Mutational analysis of a nanobody designed against a bacterial dioxygenase

The target is a 1,2-dihydroxy-3-keto-5-methylthiopentene dioxygenase from Gammaproteobacteria.

Target sequence: MTQLYRDIDHAYRLRLCDTERSCIGARLAGIGVHYDHVPLPAVVFDEESRPDEIIGSYIEPLDRLMASMPRVALDVASVSISHPRRETIERELMVEHAHDAVESQVMVHGAGVLFMRTADTVFALSCEPGDYVRVPPGLRHWFRMDSSRSFRTIRFFENEARPRLSHRGEDMRGLFELVGDGLRETPGQSI

Starting nanobody, numbered sequentially like the target: QVQLQESGGGLVQPGGSLRLSCAASGLTGSVRLRSWYRQAPGKERELVATTNYIDGRTQYADSVKGRFTISRDNAKNTVSLQMNSLKPEDTAVYYCNLWTSGGGIAYKYWGQGTQVTVSS

A model of the two together, with the target as the first chain:
Amino acid sequence: MTQLYRDIDHAYRLRLCDTERSCIGARLAGIGVHYDHVPLPAVVFDEESRPDEIIGSYIEPLDRLMASMPRVALDVASVSISHPRRETIERELMVEHAHDAVESQVMVHGAGVLFMRTADTVFALSCEPGDYVRVPPGLRHWFRMDSSRSFRTIRFFENEARPRLSHRGEDMRGLFELVGDGLRETPGQSI
Amino acid sequence: QVQLQESGGGLVQPGGSLRLSCAASGLTGSVRLRSWYRQAPGKERELVATTNYIDGRTQYADSVKGRFTISRDNAKNTVSLQMNSLKPEDTAVYYCNLWTSGGGIAYKYWGQGTQVTVSS
């Protein structure tokens, strides 16, 4: 279940903010982030599944998601638990960074938390399969994998432009703590 | 270069029929999906019909079910939309799209659109 959290008083403590998808979308739109959710067909993939097969299995919901875009290219990004660089990638994803172009992805396997820093606060979005996020250029963000330590996304390249790193900040591992009732995650967990 | 060419639009009376065609040239990779969308003035582009090349399924918007039929001719790389029992609310620019994939990358292409006007 997708949930949005917000930092409390710049204290590195995340409180549940929104659980209803339309409210999550409206709040993220306020910081220039487009959020949507696309119901996905139930499909099982393994490490040997080809990217073209993965794309093909989701092509109908992807087409609808992209209906207003004149030019789009897609590829697949996968991190499995057996990936030889998994630990390095996991650490690198937790480093705060920004890109010089739009970064758009839909999660198709796994789960994790997308953190987004603004001048006023940090938002944390718990992502699940079907969640689409479009991050504007320059927005500081990082990503924490869930306990499965694997995920798969389909990436979108608007006008076929691939985003490049424009900022690299600090390692954000363990700096934030989840607080309050009704959390999907364990209260007091550092993330 | 992949190119899509729509044809068959025009002016028709309510209750009439039109057949739209969309020919594709320059294809690379495998075709995964072809769809028809439409956009009326002041409205967002909406899906009309889809043919999925992977599982063979077709889908239709509720507003056109029973009246419109999507079909394909793979030898000519053409997809068609047979539109029967046309209504004034079907007036729009109709666009075909196409998705191809190969080498782990997929691309979406659009035609330029063809005007359909249903008016008495």
């Amino acid at each position: 279940m997708t949930q949005l959290y917000r930092d409390i008083d710049h204290a590195y403590r995340l409180r549940l903010c929104d659980t209803e998808r339309s409210c999550i979308g409206a709040r993220l739109a306020g910081i220039g982030v487009h959020y949507d959710h696309v119901p996905l067909p139930a499909v099982v993939f393994d490490e040997e599944s080809r990217p073209d097969e993965i794309i093909g299995s989701y092509i109908e919901p992807l087409d609808r998601l992209m209906a207003s875009m004149p030019r789009v290219a897609l590829d697949v990004a996968s991190v499995s638990i057996s990936h030889p660089r998994r630990e390095t990638i996991e650490r690198e994803l937790m480093v705060e960074h920004a890109h010089d172009a739009v970064e758009s992805q839909v999660m198709v396997h796994g789960a994790g938390v997308l953190f987004m820093r603004t001048a006023d606060t940090v938002f944390a979005l718990s992502c699940e399969p079907g969640d689409y996020v479009r991050v504007p250029p320059g927005l500081r963000h990082w990503f924490r994998m869930d306990s499965s330590r694997s995920f798969r996304t389909i990436r979108f390249f608007e006008n076929e432009a691939r985003p490049r790193l424009s900022h690299r900040g600090e390692d954000m591992r363990g700096l934030f703590e989840l607080v309050g009732d009704g959390l999907r995650e364990t209260p007091g967990q550092s993330i | 270069q992949v190119q899509l060419q729509e044809s068959g639009g025009g002016l028709v009376q309510p209750g009439g029929s039109l057949r739209l065609s969309c020919a594709a040239s320059g294809l690379t990779g495998s075709v995964r999906l072809r769809s028809w969308y439409r956009q009326a003035p002041g409205k967002e582009r909406e899906l009309v019909a889809t043919t999925n090349y992977i599982d063979g399924r077709t889908q239709y918007a509720d507003s056109v079910k029973g009246r419109f039929t999507i079909s394909r001719d793979n030898a000519k790389n053409t997809v068609s939309l047979q539109m029967n029992s046309l209504k004034p609310e079907d007036t729009a620019v109709y666009y075909c799209n196409l998705w191809t994939s190969g080498g782990g990358i997929a691309y979406k292409y659009w035609g330029q659109g063809t005007q359909v006007t249903v008016s008495s």

All structures and effects on binding described here come from computation rather than experiment.

1. If G103K and A106P are engineered into the binder's CDR3, the target is predicted to find it a far looser partner. G103 makes a backbone hydrogen bond to target D52, whereas K103 finds no stable contact. A106 rests on target I55 and L74 and pairs with the backbone of L74, a strand residue; P106 touches only target D52 and I55. Proline lacks an amide hydrogen and may be unable to sustain the pairing, although either mutation could be responsible.

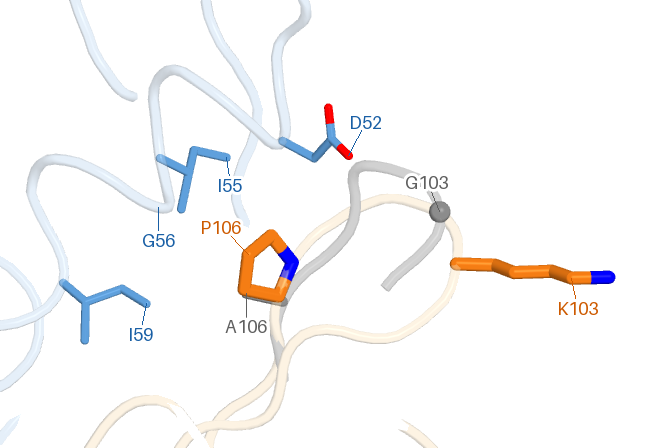
A106P and G103K near target D52, I55, G56 and I59, with the old binder laid onto the new pose, old side chains in gray, new ones in orange and target residues in blue. The close-ups each come from a single predicted structure, whose polar contacts are dashed; the text follows the consensus of the predictions, so the two can differ.

2. With L33N and I105Y installed, the binder is expected to prove markedly inferior. L33, in CDR1, lies against the target helix at I59, E60 and D63, while I105, in CDR3, only grazes the target around L74. The variant cannot be placed with confidence, so its contacts are unknown. A polar asparagine may be a poor substitute for leucine beside target I59.

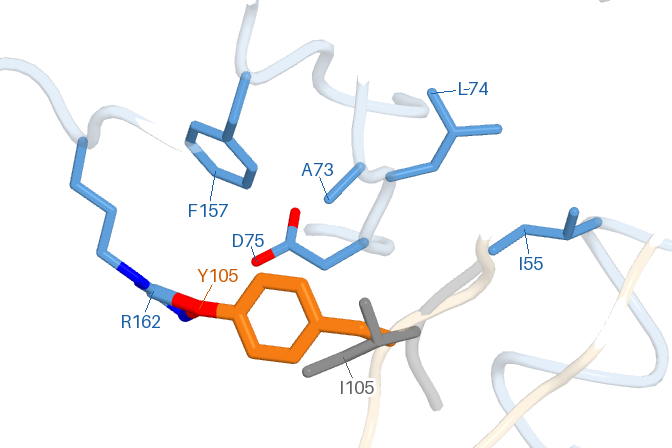
I105Y with target I55, A73, L74, D75, F157 and R162.

3. For the L33V and S101M variant, the modelled interface binds much worse. Of the leucine's three contacts, the shorter valine keeps only target I59, and binder N52 loses its hold on target E60. In CDR3, M101 packs against target D52 and I55, where serine merely brushed D52. Weaker support along the helix may outweigh that gain.

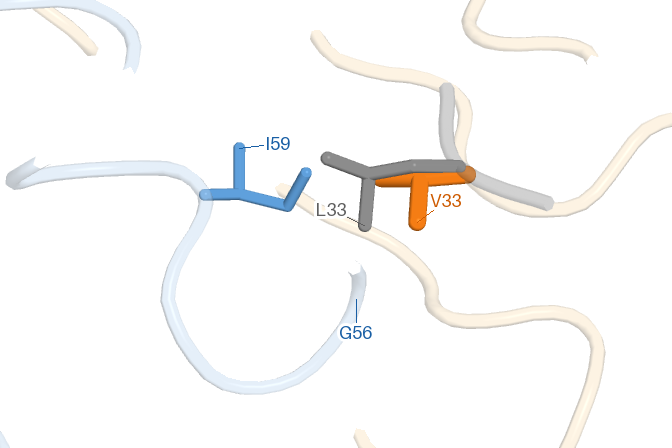
L33V with target G56 and I59, the old binder laid onto the new pose.

4. Y107R and K108L together improve predicted affinity over the starting design. In CDR3, Y107 leans on target A73 and E160; arginine keeps the A73 contact and forms a salt bridge with E160. L108 gives up the lysine's hydrogen bonds to the backbone of target M66 and M69, but still packs against target V72 and pairs with its backbone. A positive charge beside glutamate and a nonpolar group beside valine are both plausible gains. The two mutations are carried forward as the current lead.

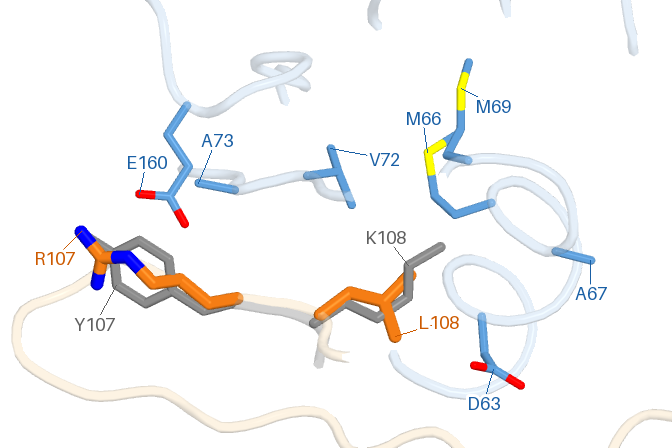
K108L and Y107R with target D63, M66, A67, M69, V72, A73 and E160.

5. The binder is changed by W99I, and the computed result is a severe impairment of binding. This CDR3 tryptophan spans the target's helix and strand, touching I59, D63, M66, V72 and L74 and hydrogen bonding to D63. Isoleucine reaches only target I55 and I59. The pose shifts, and binder L33 and S35 lose contact with target D63. The broad indole ring and its hydrogen bond donor appear to hold the interface in register.

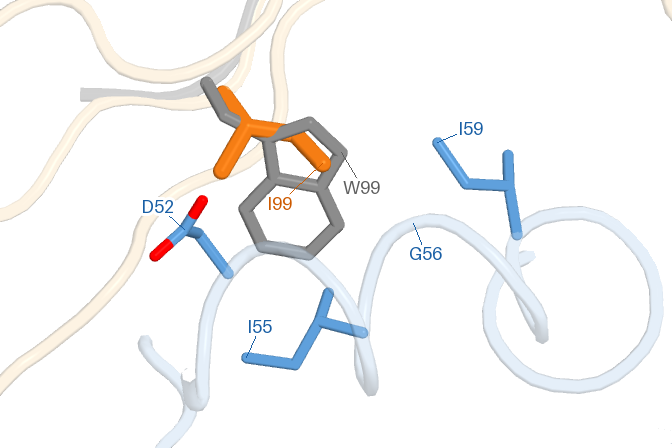
W99I with target D52, I55, G56 and I59, the old binder laid onto the new pose.

6. If N97H and L108G are introduced, the target is expected to hold the binder far more loosely than it holds the current lead. N97, at the base of CDR3, hydrogen bonds to target D63, and L108 sits against target V72. No reliable pose emerges for the variant. Histidine may be too bulky for the asparagine's place, while glycine removes a packing side chain and may loosen the paired backbone.

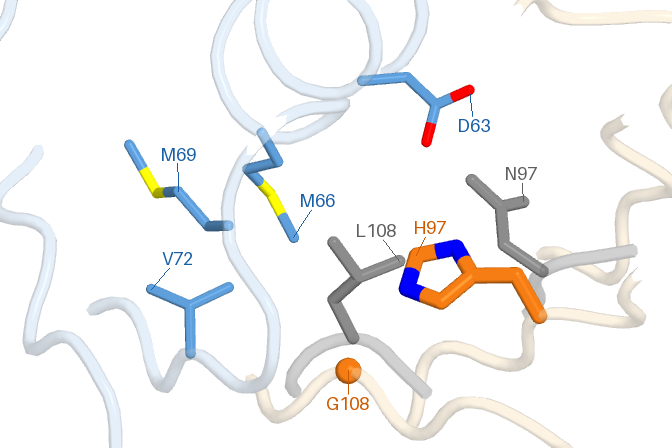
L108G and N97H with target D63, M66, M69 and V72.

7. With I54L and A106Y installed, the binder is predicted to be far inferior. In CDR2, residue 54 moves from target G56 to R50. Y106 keeps the alanine's contacts, including the pairing with target L74, and adds packing on target P51 and D52 and a hydrogen bond to D52. Yet the pose shifts, taking binder L33 off target E60 and D63 and breaking the bond from binder S35 to D63. The local gains seem to come at the expense of the central contacts.

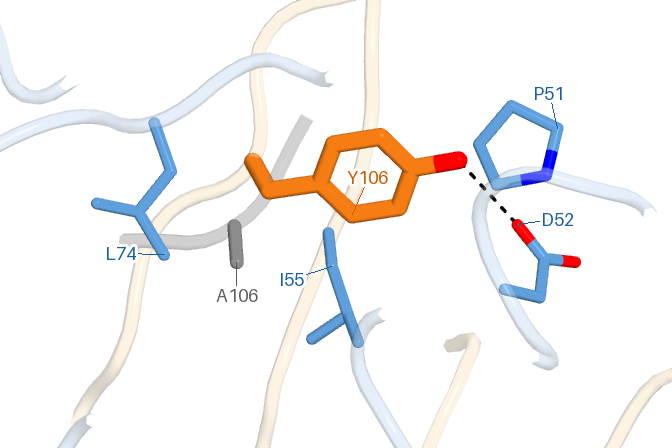
A106Y with target P51, D52, I55 and L74.

8. For the W99Y and G103H variant, computed binding is much worse. The binder adopts a different pose, in which Y99 touches only target I55, with none of the tryptophan's contacts. H103 lacks the glycine's bond to target D52 and just grazes target E160. Together with trial 5, this suggests that position 99 depends on the particular shape of tryptophan, though G103H may contribute.

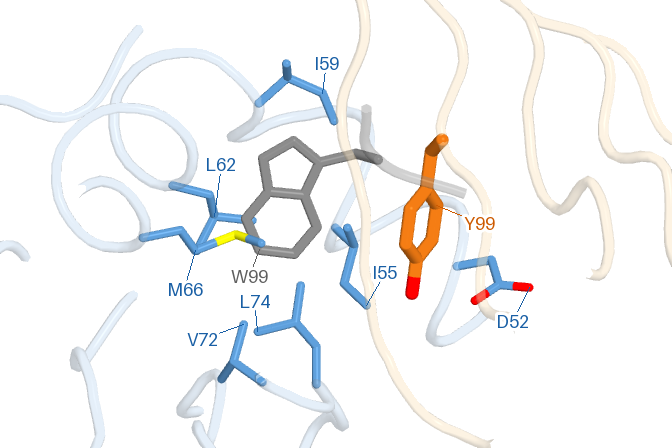
W99Y with target D52, I55, I59, L62, M66, V72 and L74.

9. L33K and L108T leave predicted affinity greatly diminished relative to the current lead. Each removes a leucine from a nonpolar contact, with target I59 and V72 respectively. The modelled complex is too uncertain to show new contacts. Lysine might seem suited to the acidic target residues E60 and D63, but nothing here indicates that charge can substitute for the leucine's packing.

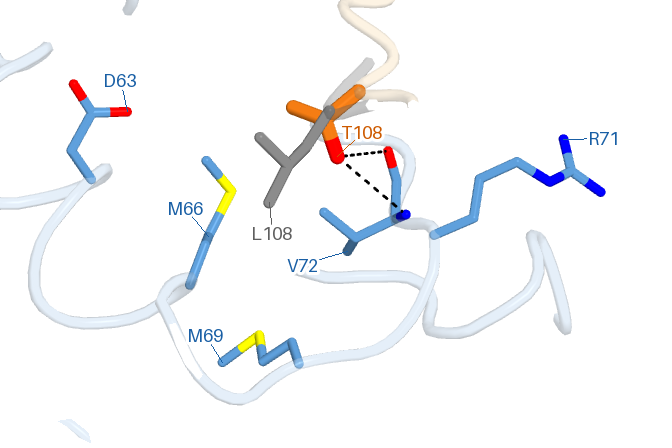
L108T with target D63, M66, M69, R71 and V72.

10. The binder is changed by R57S and A106D, and the expected consequence is weaker binding. In CDR2, serine loses the arginine's salt bridge with target E60. D106 preserves the alanine's packing and backbone pairing, but puts a charge against the hydrophobic target residues I55 and L74. Either could be costly, and binder L33 and S35 again disengage from target D63.

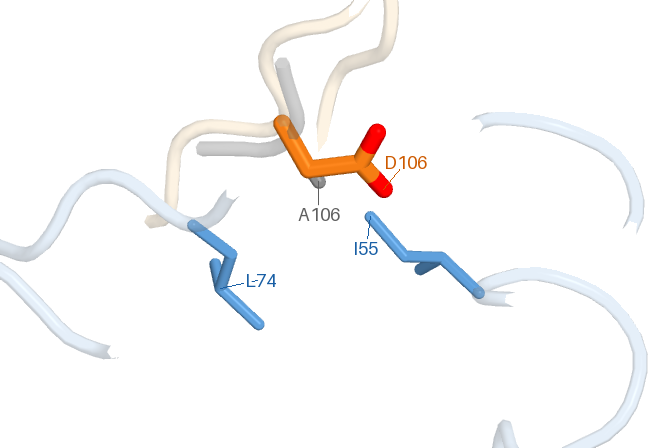
A106D with target I55 and L74.

11. If R32M is engineered into CDR1, the target is predicted to find the binder a much looser partner. The arginine makes only glancing contact with target D52 and I59, whereas methionine packs against target D52 and I55. The pose shifts, however, with the same losses at binder L33 and S35 as in trial 7. That displacement probably accounts for the decline, but the contacts do not reveal why methionine causes it.

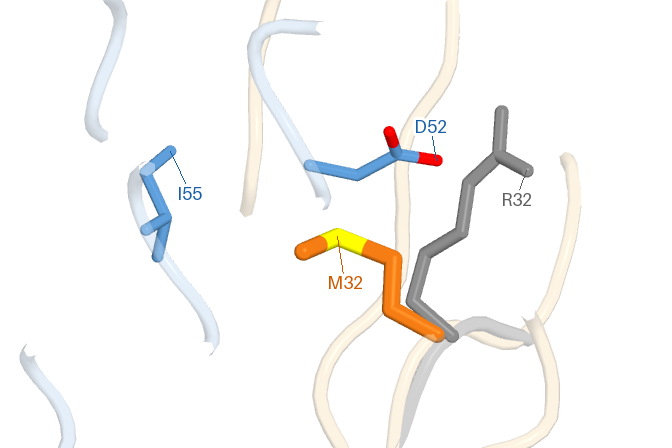
R32M with target D52 and I55, the old binder laid onto the new pose.

12. With D55T installed, the binder is expected to prove superior. Binder D55, in CDR2, places a negative charge close to target E60. Threonine is neutral and makes no lasting contact, so the benefit probably comes from relieving repulsion. Elsewhere, binder W99 gains a contact with target L62 and binder I54 leaves target G56. D55T is carried forward in the current lead.

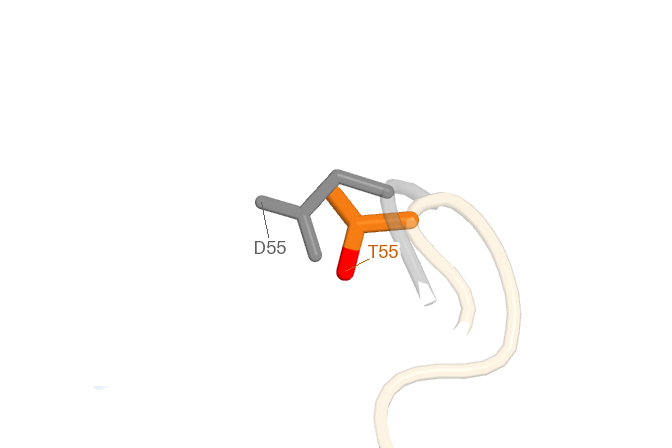
D55T, with no target residue close enough to be drawn.

13. For the N97Y and G103Y variant, the interface is predicted to bind far worse. Two small CDR3 residues, which hydrogen bond to target D63 and D52 respectively, become large aromatics, and the binder has no well-defined placement. As in trial 6, crowding at position 97 is a reasonable explanation, but neither trial isolates it.

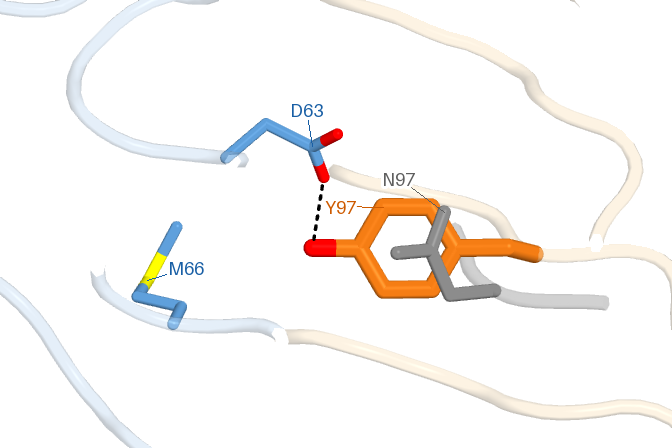
N97Y with target D63 and M66.

14. S35Y and R107K sharply diminish computed affinity. S35, in CDR1, hydrogen bonds to target D63, and R107 forms the salt bridge with target E160. The variant's pose is too doubtful to interpret. Since lysine preserves the positive charge, the likelier problem is fitting a tyrosine ring among the binder side chains that surround target D63.

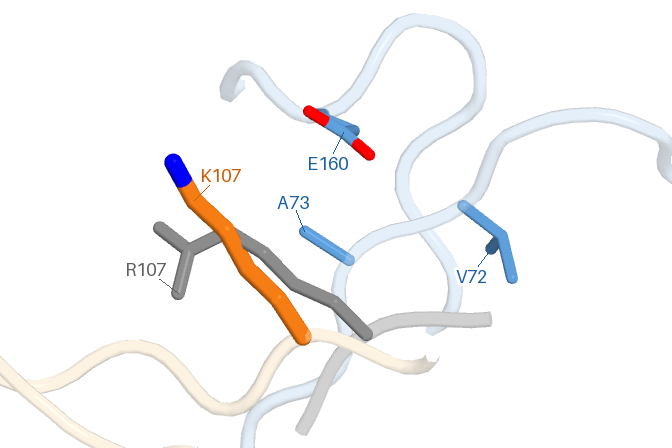
R107K with target V72, A73 and E160.

15. The binder is changed by R32L and S101I, and what follows is a predicted enhancement of binding. R32, which in the current lead hydrogen bonds to the backbone of target D52, gives way to a leucine resting on target I55. I101 packs against target D52, which serine scarcely reached. Binder N52 and I54 gain contacts with the helix at target G56, while hydrogen bonds from binder Q59 to target E60 and from binder G103 to target D52 disappear. Unlike in trial 11, binder L33 and S35 stay engaged, so the added packing may help because it preserves the central contacts. Both mutations enter the current lead, with their separate contributions unresolved.

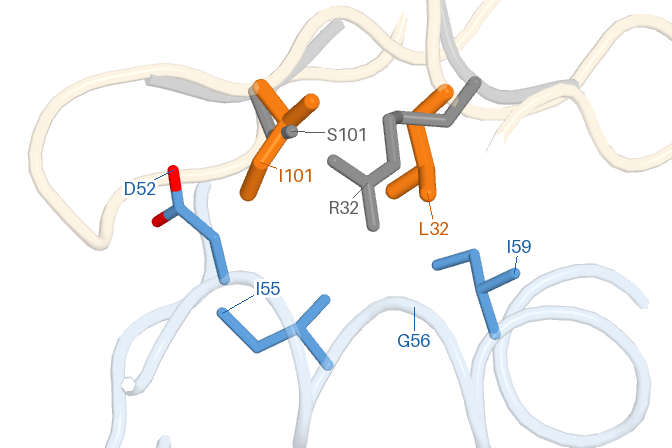
R32L and S101I with target D52, I55, G56 and I59.

16. If L33I and R107S are introduced, the target is expected to find the binder a looser partner. Isoleucine retains target I59 and E60 but not D63. Serine trades the salt bridge with target E160 for a hydrogen bond to target R71. The pose shifts, and binder W99 leaves target I59 and L74. Altered branching at position 33 and the missing charge at 107 could each unsettle the fit.

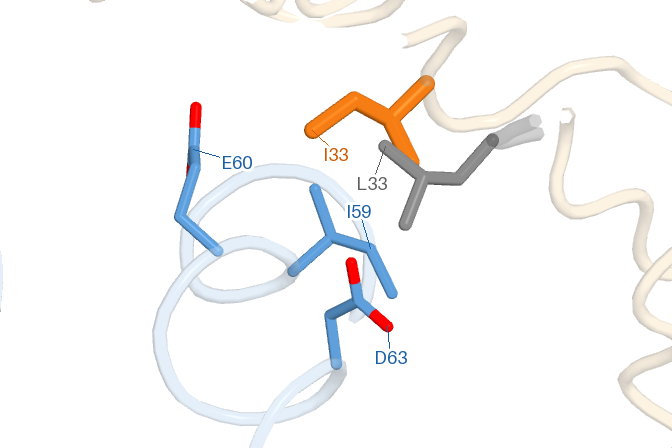
L33I with target I59, E60 and D63.

17. With T58E installed, the binder is predicted to be roughly equivalent to the current lead. Neither side chain at this CDR2 position makes a persistent contact with the target, which may explain why the added charge is tolerated. Binder N52 and I54 lose their contacts with target G56 at little apparent cost. The mutation is not carried forward.

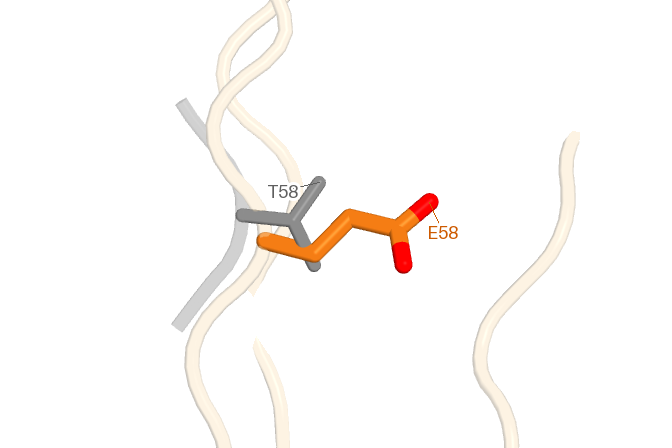
T58E, with no target residue close enough to be drawn.

The best design overall is that of trial 15, which carries R32L, D55T, S101I, Y107R and K108L. Its interface is modelled with confidence, and its predicted binding is far better than that of the starting nanobody.

Final sequence: QVQLQESGGGLVQPGGSLRLSCAASGLTGSVLLRSWYRQAPGKERELVATTNYITGRTQYADSVKGRFTISRDNAKNTVSLQMNSLKPEDTAVYYCNLWTIGGGIARLYWGQGTQVTVSS

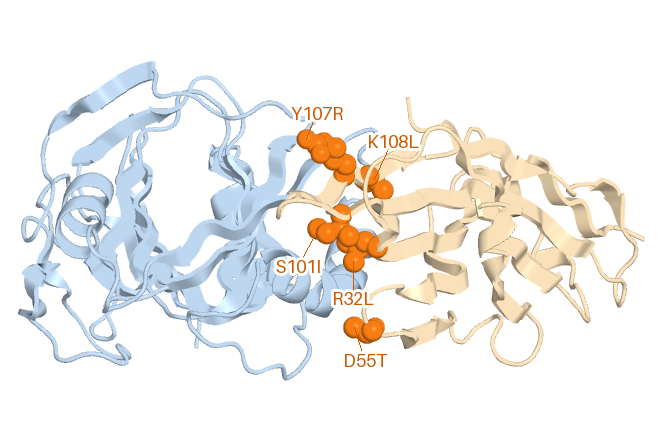
The whole final complex, with the target in pale blue, the binder in pale orange and side chains that differ from the start as orange spheres.

The predictions favor a binder that grips the target's helix and neighboring strand together. Target D63 is central, receiving hydrogen bonds from binder S35, Y37, N97 and W99. Positions 35 and 97 appear to need small polar side chains, 99 a tryptophan that bridges helix and strand, and 33 a leucine lying across target I59, E60 and D63. Along the strand, binder residues 106 and 108 pair with the backbone of target L74 and V72, with alanine and leucine the favored side chains, while arginine at 107 meets target E160. At the edges, branched nonpolar residues at 32 and 101 cover target I55 and D52, and framework residues L47 and W110 pack against target R64 and against A67 and P70, respectively.

The predictions disfavor a negative charge at binder position 55, near target E60, and a smaller side chain at 99. They also argue against bulky residues at 35, 97 and 103 and against replacing L33 or A106, although that evidence comes from paired mutations. Above all, new peripheral contacts are expected to help only when the binder keeps its hold around target D63.